A binder for this site on a bacterial GTP pyrophosphokinase has to cover a largely helical patch of leucine, isoleucine, valine and methionine while accommodating the glutamates and arginines around it. We began with a 72-residue minibinder that faced the patch with its first and third helices. Nothing was measured at the bench: every structure and outcome here came from prediction.

Target sequence: MSTLERAIVIAAETHEGQLDKADAPYVLHPLRMMLSLSTSDERITAVLHDVVEDCGVSLEMLRAEGFSEQVLEAIDSVTRRVDESYEEFVLRAASNPIGRRVKLADLRDNSDLSRIAHPTAHDYDRIEKYHRAMDTICALEGSDGS

Starting binder: GFSEKFEQILAKFMEVMQSGNPAQLEALKAKVKAFMEELEKDDDEENKREKREFKTVLKLILLAIADDLANQ

In silico complex, binder last:
């Protein structure tokens, strides 16, 4: 089984040179998500959550690295598919116990206004969408018996 | 070995980043820089890939510490 340390190396190498909209290293986003989570599988999934969608890394490459099928299923659950609506994506991510936790961390980090110097109306609209998605996921957790 | 020191630094990083204590962040930064110098001075070719991977993560840790301190 591969380690959290290996996952962090992969993320750091695959996101190298990538910047966020504030010109900070993009890799700090998955790293903050990882730090907010508690289990090894959640942390590995968070660290790798964008390498498949954004960086040309396949789930088969991650399997060859020794990541478990449970982790691979979680990464898949938080990787948006072609022609999938945002609402469909949120529900699919929420159906995976690890993916649900990772998607919540993702939404929280993307909703953090403290890293937006001059928020526009579009920023507030996007953050409102994210809060609705968080409400949807939390409602599903309550129905599963918290 | 280096593997044991690396794991200790990563565990401390996760602990210190959750607390956000500036003195602990600065102390960790100093430990990371010292370990990077130790890796750089080691001439052993056998562990070259592992050392490169450790340096990559240590640089990321330094970036994360700097970002956290700047946003306090």
């Amino acid at each position: 089984m591969s380690t959290l340390e290996r996952a962090i190396v992969i993320a750091a190498e695959t996101h190298e040179g990538q910047l966020d909209k504030a010109d900070a290293p993009y890799v700090l986003h998955p790293l903050r998500m990882m730090l907010s989570l508690s289990t090894s599988d959640e942390r590995i999934t968070a660290v790798l959550h964008d390498v498949v969608e954004d960086c040309g890394v396949s789930l088969e490459m991650l399997r060859a690295e020794g990541f478990s099928e449970q982790v691979l299923e979680a990464i898949d659950s938080v990787t948006r598919r072609v022609d999938e609506s945002y609402e469909e994506f949120v529900l699919r991510a929420a159906s995976n116990p690890i993916g649900r936790r990772v998607k919540l961390a993702d939404l929280r980090d993307n909703s953090d206004l403290s890293r937006i110097a001059h928020p526009t109306a579009h920023d507030y609209d996007r953050i409102e969408k994210y809060h609705r998605a968080m409400d949807t996921i939390c409602a599903l957790e309550g129905s599963d018996g918290s | 070995g280096f593997s044991e020191k690396f794991e200790q630094i990563l565990a401390k990083f996760m602990e210190v980043m959750q607390s956000g204590n500036p003195a602990q962040l600065e102390a960790l930064k100093a430990k990371v820089k010292a370990f990077m110098e130790e890796l750089e001075k080691d001439d052993d070719e056998e562990n070259k890939r592992e050392k490169r991977e450790f340096k990559t993560v240590l640089k990321l840790i330094l970036l994360a510490i700097a970002d956290d301190l700047a946003n306090q």

Each design mutated the best binder so far, the working design. The first, A64V, enlarged a helix 3 alanine that grazed target L28 and L31. The valine form was predicted to perform worse than the starting binder. It had no reliable docked position, perhaps because there was little room for a branched side chain.

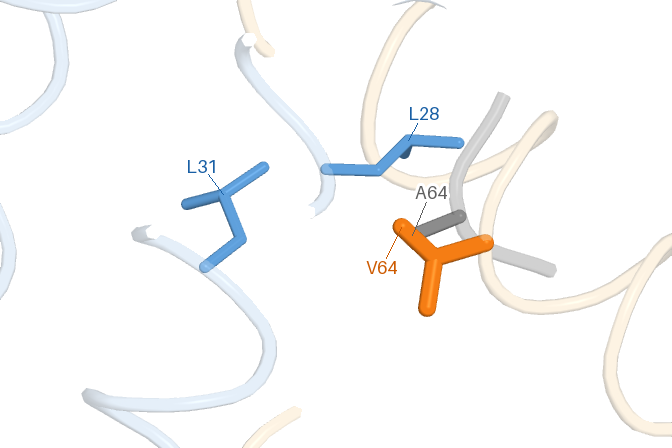
A64V beside target L28 and L31, with the old side chain gray, the new one orange and target residues blue. These views use one predicted model apiece and draw its polar contacts as dashes; the discussion ignores those that don't recur across predictions.

Next came E53I with L63S. Binder E53 formed a salt bridge with target R6 and lay against V9, while binder L63 brushed target P25 and L28. According to the prediction, the variant bound worse, and it could not be placed with confidence. Losing either the charge pair or the leucine could have been responsible.

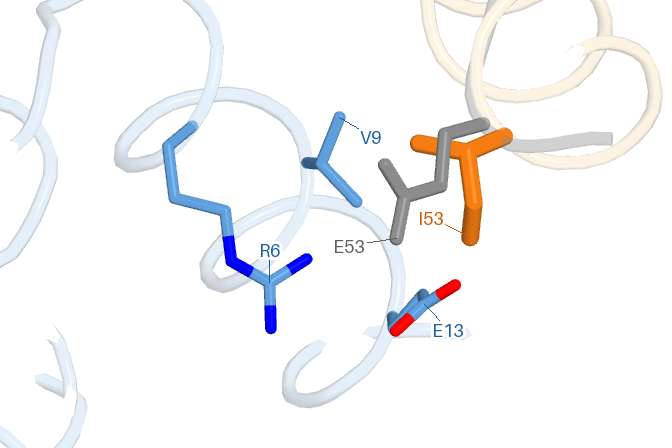
E53I overlaid on the earlier pose, with target R6, V9 and E13.

L10F and N71R were made together. Binder L10 rested on target E5 and I8, and binder N71 had no consistent partner. On this prediction, the pair would make binding far stronger, and it became the working design. F10 added target L4 to the leucine's contacts. R71 formed a salt bridge with target D112, hydrogen-bonded to S114 and lay along R115 despite their shared charge, while binder V57 lost target V9. Both new side chains plausibly extended the interface, though their shares could not be separated.

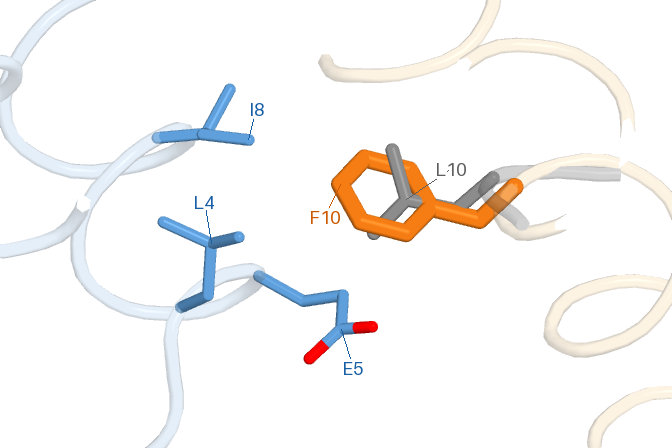
L10F with target L4, E5 and I8.

F10Y added a hydroxyl to the ring lying on target L4, E5 and I8. Affinity was expected to fall sharply. The tyrosine kept L4 and I8 but lost E5, suggesting that the hydroxyl fitted poorly in these mostly nonpolar surroundings and shifted the ring.

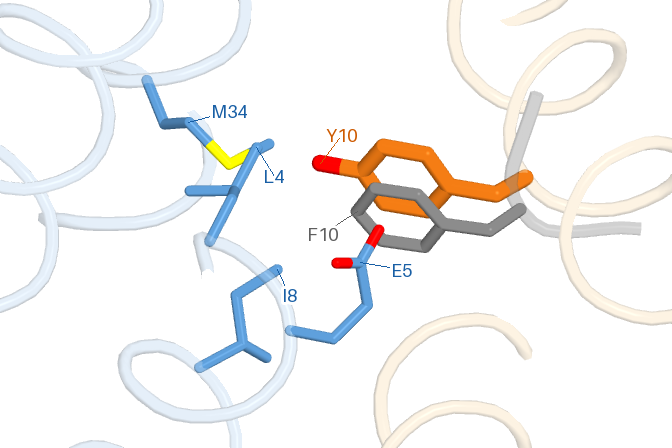
F10Y with target L4, E5, I8 and M34.

Q18N shortened a glutamine that hydrogen-bonded to the backbone of target L35. The likely result was no change in binding, and Q18 stayed. The asparagine scarcely reached L35, so that bond probably contributed little.

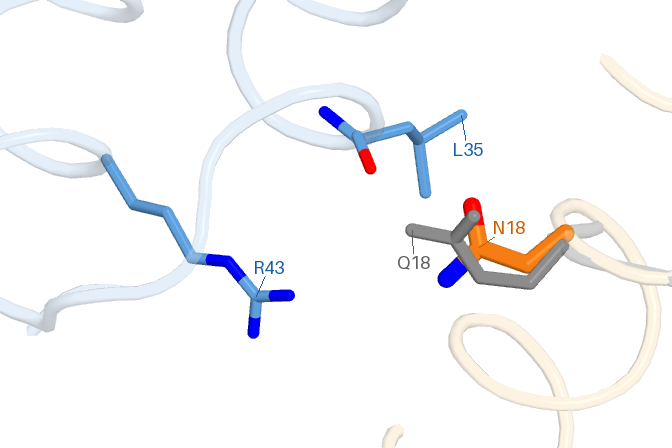
Q18N with target L35 and R43.

F13L and L60S changed both helices at once. Binder F13 covered target L31 and L35, and binder L60 sat against target V27 and L31. This form was predicted to perform far worse than the working design. No dependable complex emerged, plausibly because both mutations took nonpolar surface away from the area around target L31.

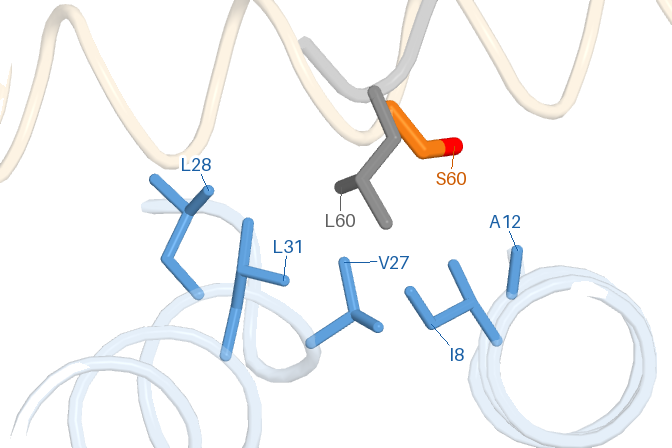
L60S overlaid on the earlier pose, with target I8, A12, V27, L28 and L31.

L63Q replaced a leucine that now rested on target P25. According to the prediction, the variant bound much more weakly, and its placement was uncertain. A polar amide was probably a poor partner for the proline ring, although so modest a contact hardly explained the size of the loss.

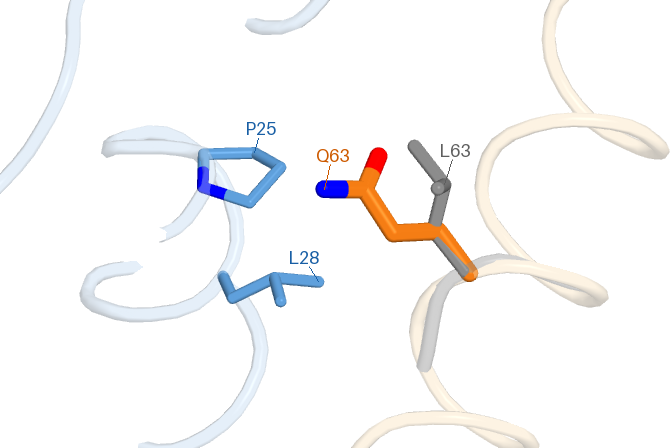
L63Q overlaid on the earlier pose, with target P25 and L28.

M14F exchanged a methionine lying on target M34 and R43 for an aromatic ring. On this prediction, binding would be stronger, and the mutation was carried forward. F14 kept both partners and added target L35, while binder L60 traded target L31 for A12. The broad, rigid ring presumably covered this spot more fully than the flexible methionine.

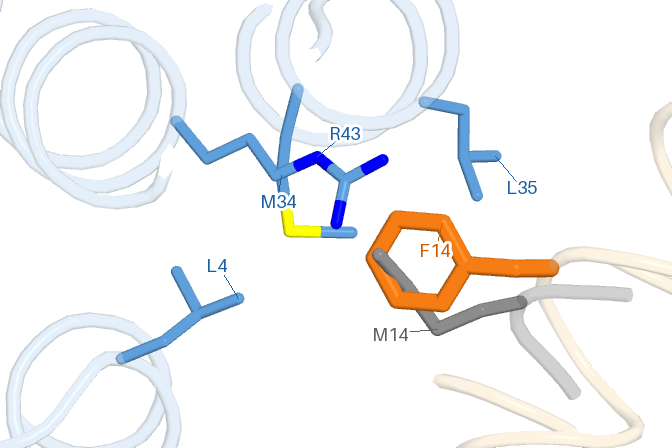
M14F with target L4, M34, L35 and R43.

F13W and F14L then altered the adjacent rings, F13 on target L31 and L35, and F14 on target M34, L35 and R43. Incorporating both was expected to reduce affinity. W13 exchanged target L31 for M34, L14 retained only M34, and binder L60 regained L31. Thinner coverage at position 14 was a plausible cause, but this design did not isolate it.

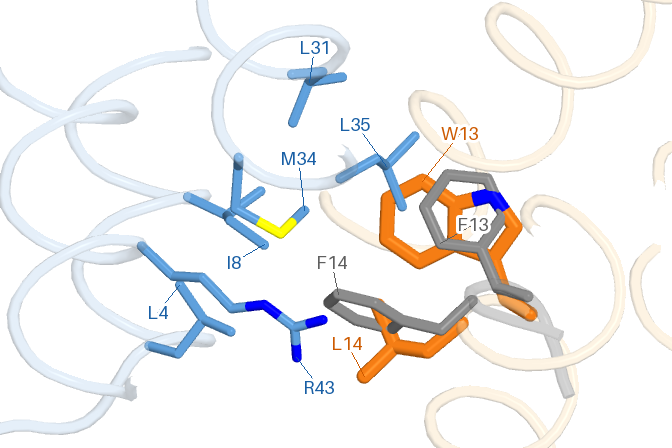
F13W and F14L with target L4, I8, L31, M34, L35 and R43.

R71E reversed the charge of an arginine lying against target R115, another positive residue. The likely result was far worse binding. The glutamate hardly met R115, so no salt bridge replaced the lost packing. Arginine's long chain and flat guanidinium may have outweighed the repulsion, and the nearby target D112 may have disfavored an acid.

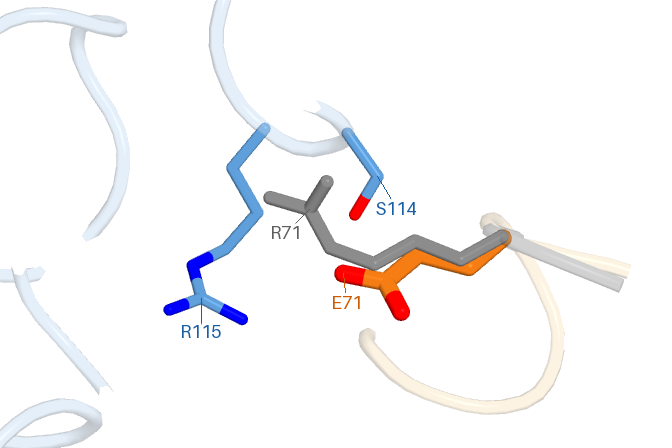
R71E with target S114 and R115.

F14Q and R71I replaced the ring on target M34, L35 and R43 and the arginine on target R115. This form was predicted to perform much worse. Q14 held only L35, while I71 still touched R115. Elsewhere, binder F10 moved from target E5 to M34, binder L60 moved from target A12 to L31, and binder V57 lost target I8. The interface appeared to have resettled, and either mutation could have driven that.

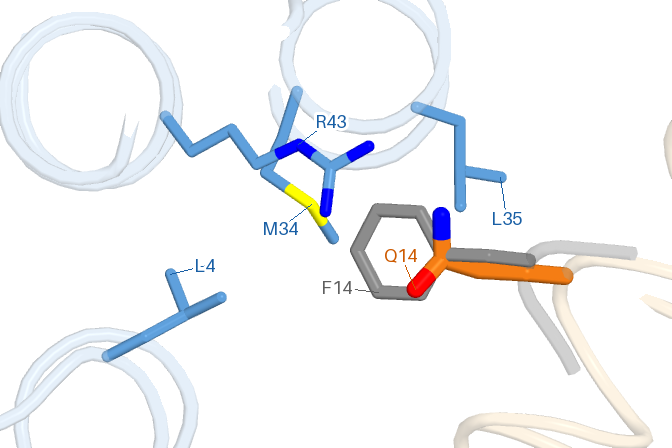
F14Q with target L4, M34, L35 and R43.

M17E put an acid in place of a methionine touching target L35. According to the prediction, the variant bound worse. The contact survived, so the cost probably came from holding a carboxylate beside a leucine, partly shielded from water.

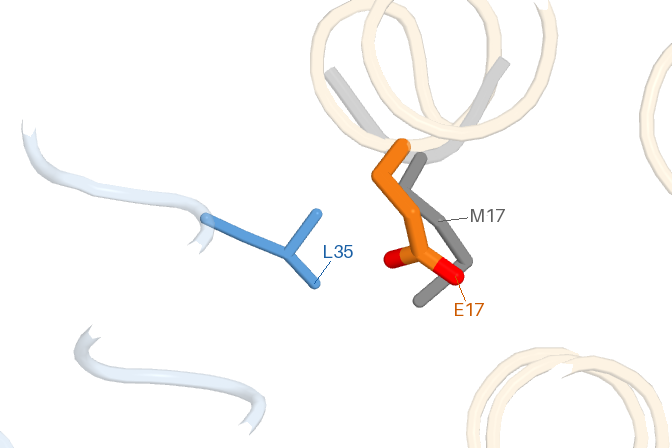
M17E with target L35.

V57I added one carbon to a valine whose only partner was target I8. On this prediction, binding would be stronger, and this became the working design. I57 reached target E5 and V9 as well as I8, apparently filling spare room without changing the position's nonpolar character.

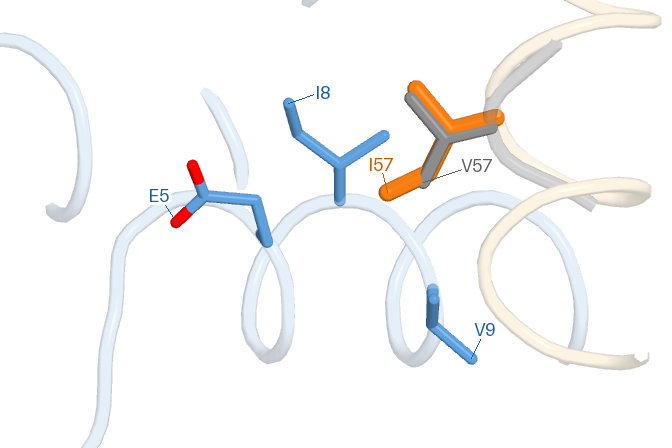
V57I with target E5, I8 and V9.

F14I was paired with L60Q. Binder F14 still lay on target M34, L35 and R43, and binder L60 on target A12 and V27. Affinity was expected to drop steeply. The variant had no trustworthy binding mode; shrinking one hydrophobic contact while making another polar probably weakened the hold of both helices.

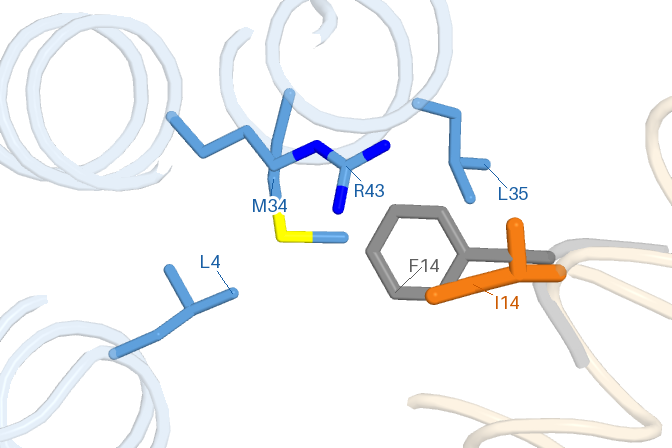
F14I overlaid on the earlier pose, with target L4, M34, L35 and R43.

L63S was then made alone, at a leucine only skimming target P25 and L28. The likely result was far worse binding, with no well-defined docking. As with glutamine, the sparse contacts did not explain this. The leucine may have shielded the edge of the interface or supported the binder's own fold.

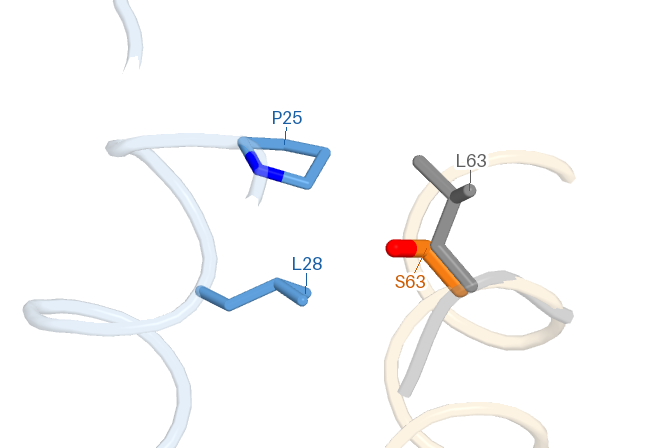
L63S overlaid on the earlier pose, with target P25 and L28.

F13W, also alone, enlarged the ring on target L31 and L35. This form was predicted to perform on a par with the working design, so F13 was retained. W13 added target M34 and binder Q18 recovered its bond to the target L35 backbone, but binder L60 lost target V27. These changes may have cancelled. The tolerance pointed to F14L as the likelier liability in the earlier pair, although that background lacked I57.

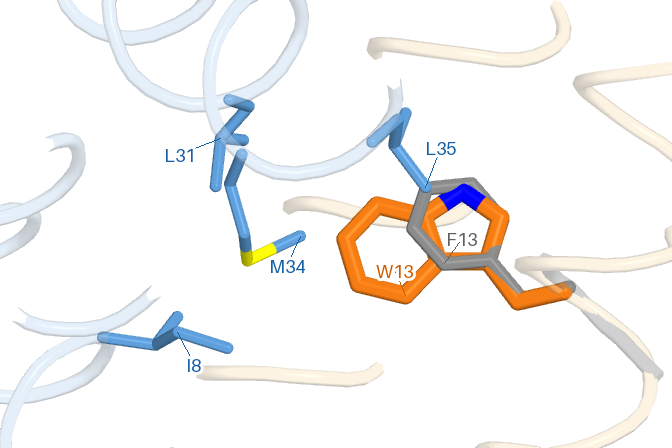
F13W with target I8, L31, M34 and L35.

E7Q neutralized a glutamate close to the similarly charged target E5. According to the prediction, the variant bound about as well as before, and it was not adopted. Q7 hydrogen-bonded to E5, but water probably both screened the original repulsion and competed with the new bond.

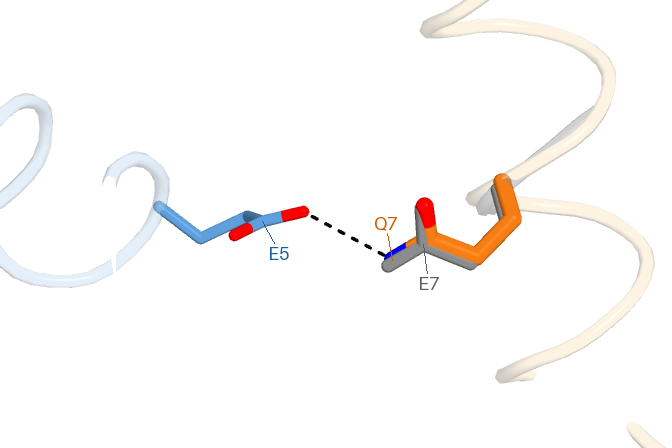
E7Q with target E5.

F13V and R49Q changed the ring on target L31 and L35 and an arginine near the positive target R6. On this prediction, binding would be far weaker. V13 kept only L35, and Q49 had no lasting partner. Binder L63 settled onto target P25 and L28, but binder D67 lost a salt bridge to target R115. Uncovering L31 seemed the likelier cause, though R49Q was never tested separately.

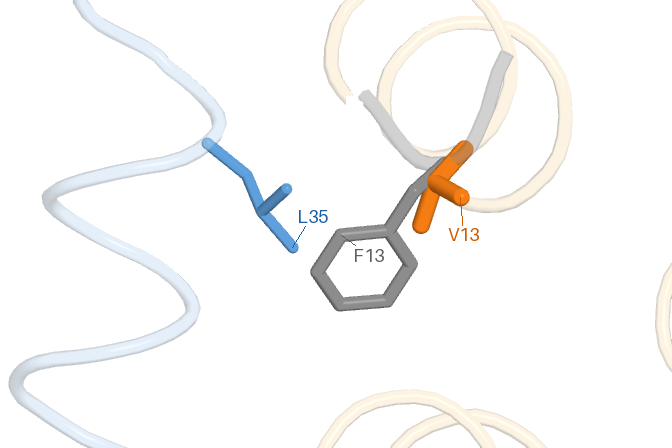
F13V with target L35, the old binder overlaid on the new pose.

The best design overall carried L10F, M14F, V57I and N71R. It had a confidently modelled interface and was predicted to bind far better than the starting binder.

Final binder: GFSEKFEQIFAKFFEVMQSGNPAQLEALKAKVKAFMEELEKDDDEENKREKREFKTILKLILLAIADDLARQ

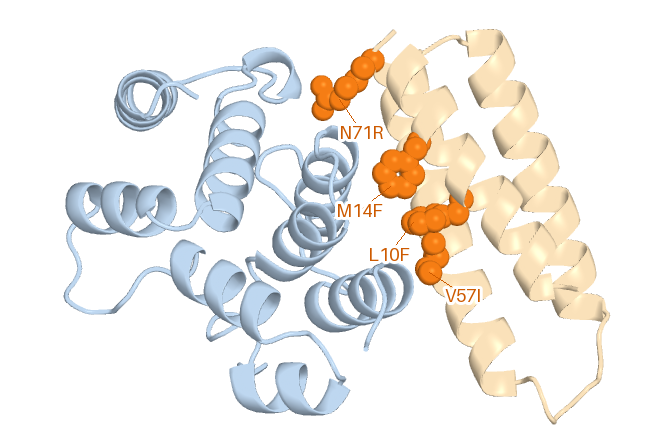
The final complex, with the target pale blue, the binder pale orange and the side chains that differ from the start as orange spheres.

The predictions favored a continuous nonpolar face on this target. On binder helix 1, that meant phenylalanine at 10 against target L4, E5 and I8, phenylalanine or tryptophan at 13 over target L31 and L35, phenylalanine at 14 against target M34, L35 and R43, and methionine at 17 beside target L35. On helix 3, they favored isoleucine at 57 against target E5, I8 and V9, leucine at 63, and alanine over valine at 64. Leucine at 60, on target A12 and V27, also looked worth keeping, although it was only changed in pairs.

Around that face, the best model paired binder E53 with target R6 and binder D67 with target R115, while binder R71 lay along R115 and bonded to the target S114 backbone. The predictions argued against a hydroxyl on the ring at 10, acids at 17 or 71, and polar residues at 63. Designs with smaller side chains at 13 or 14 also fared poorly, always alongside another mutation. Adjusting the polar contacts at 7 and 18 made little predicted difference, so a nearby like charge was not, by itself, a reason to change a residue.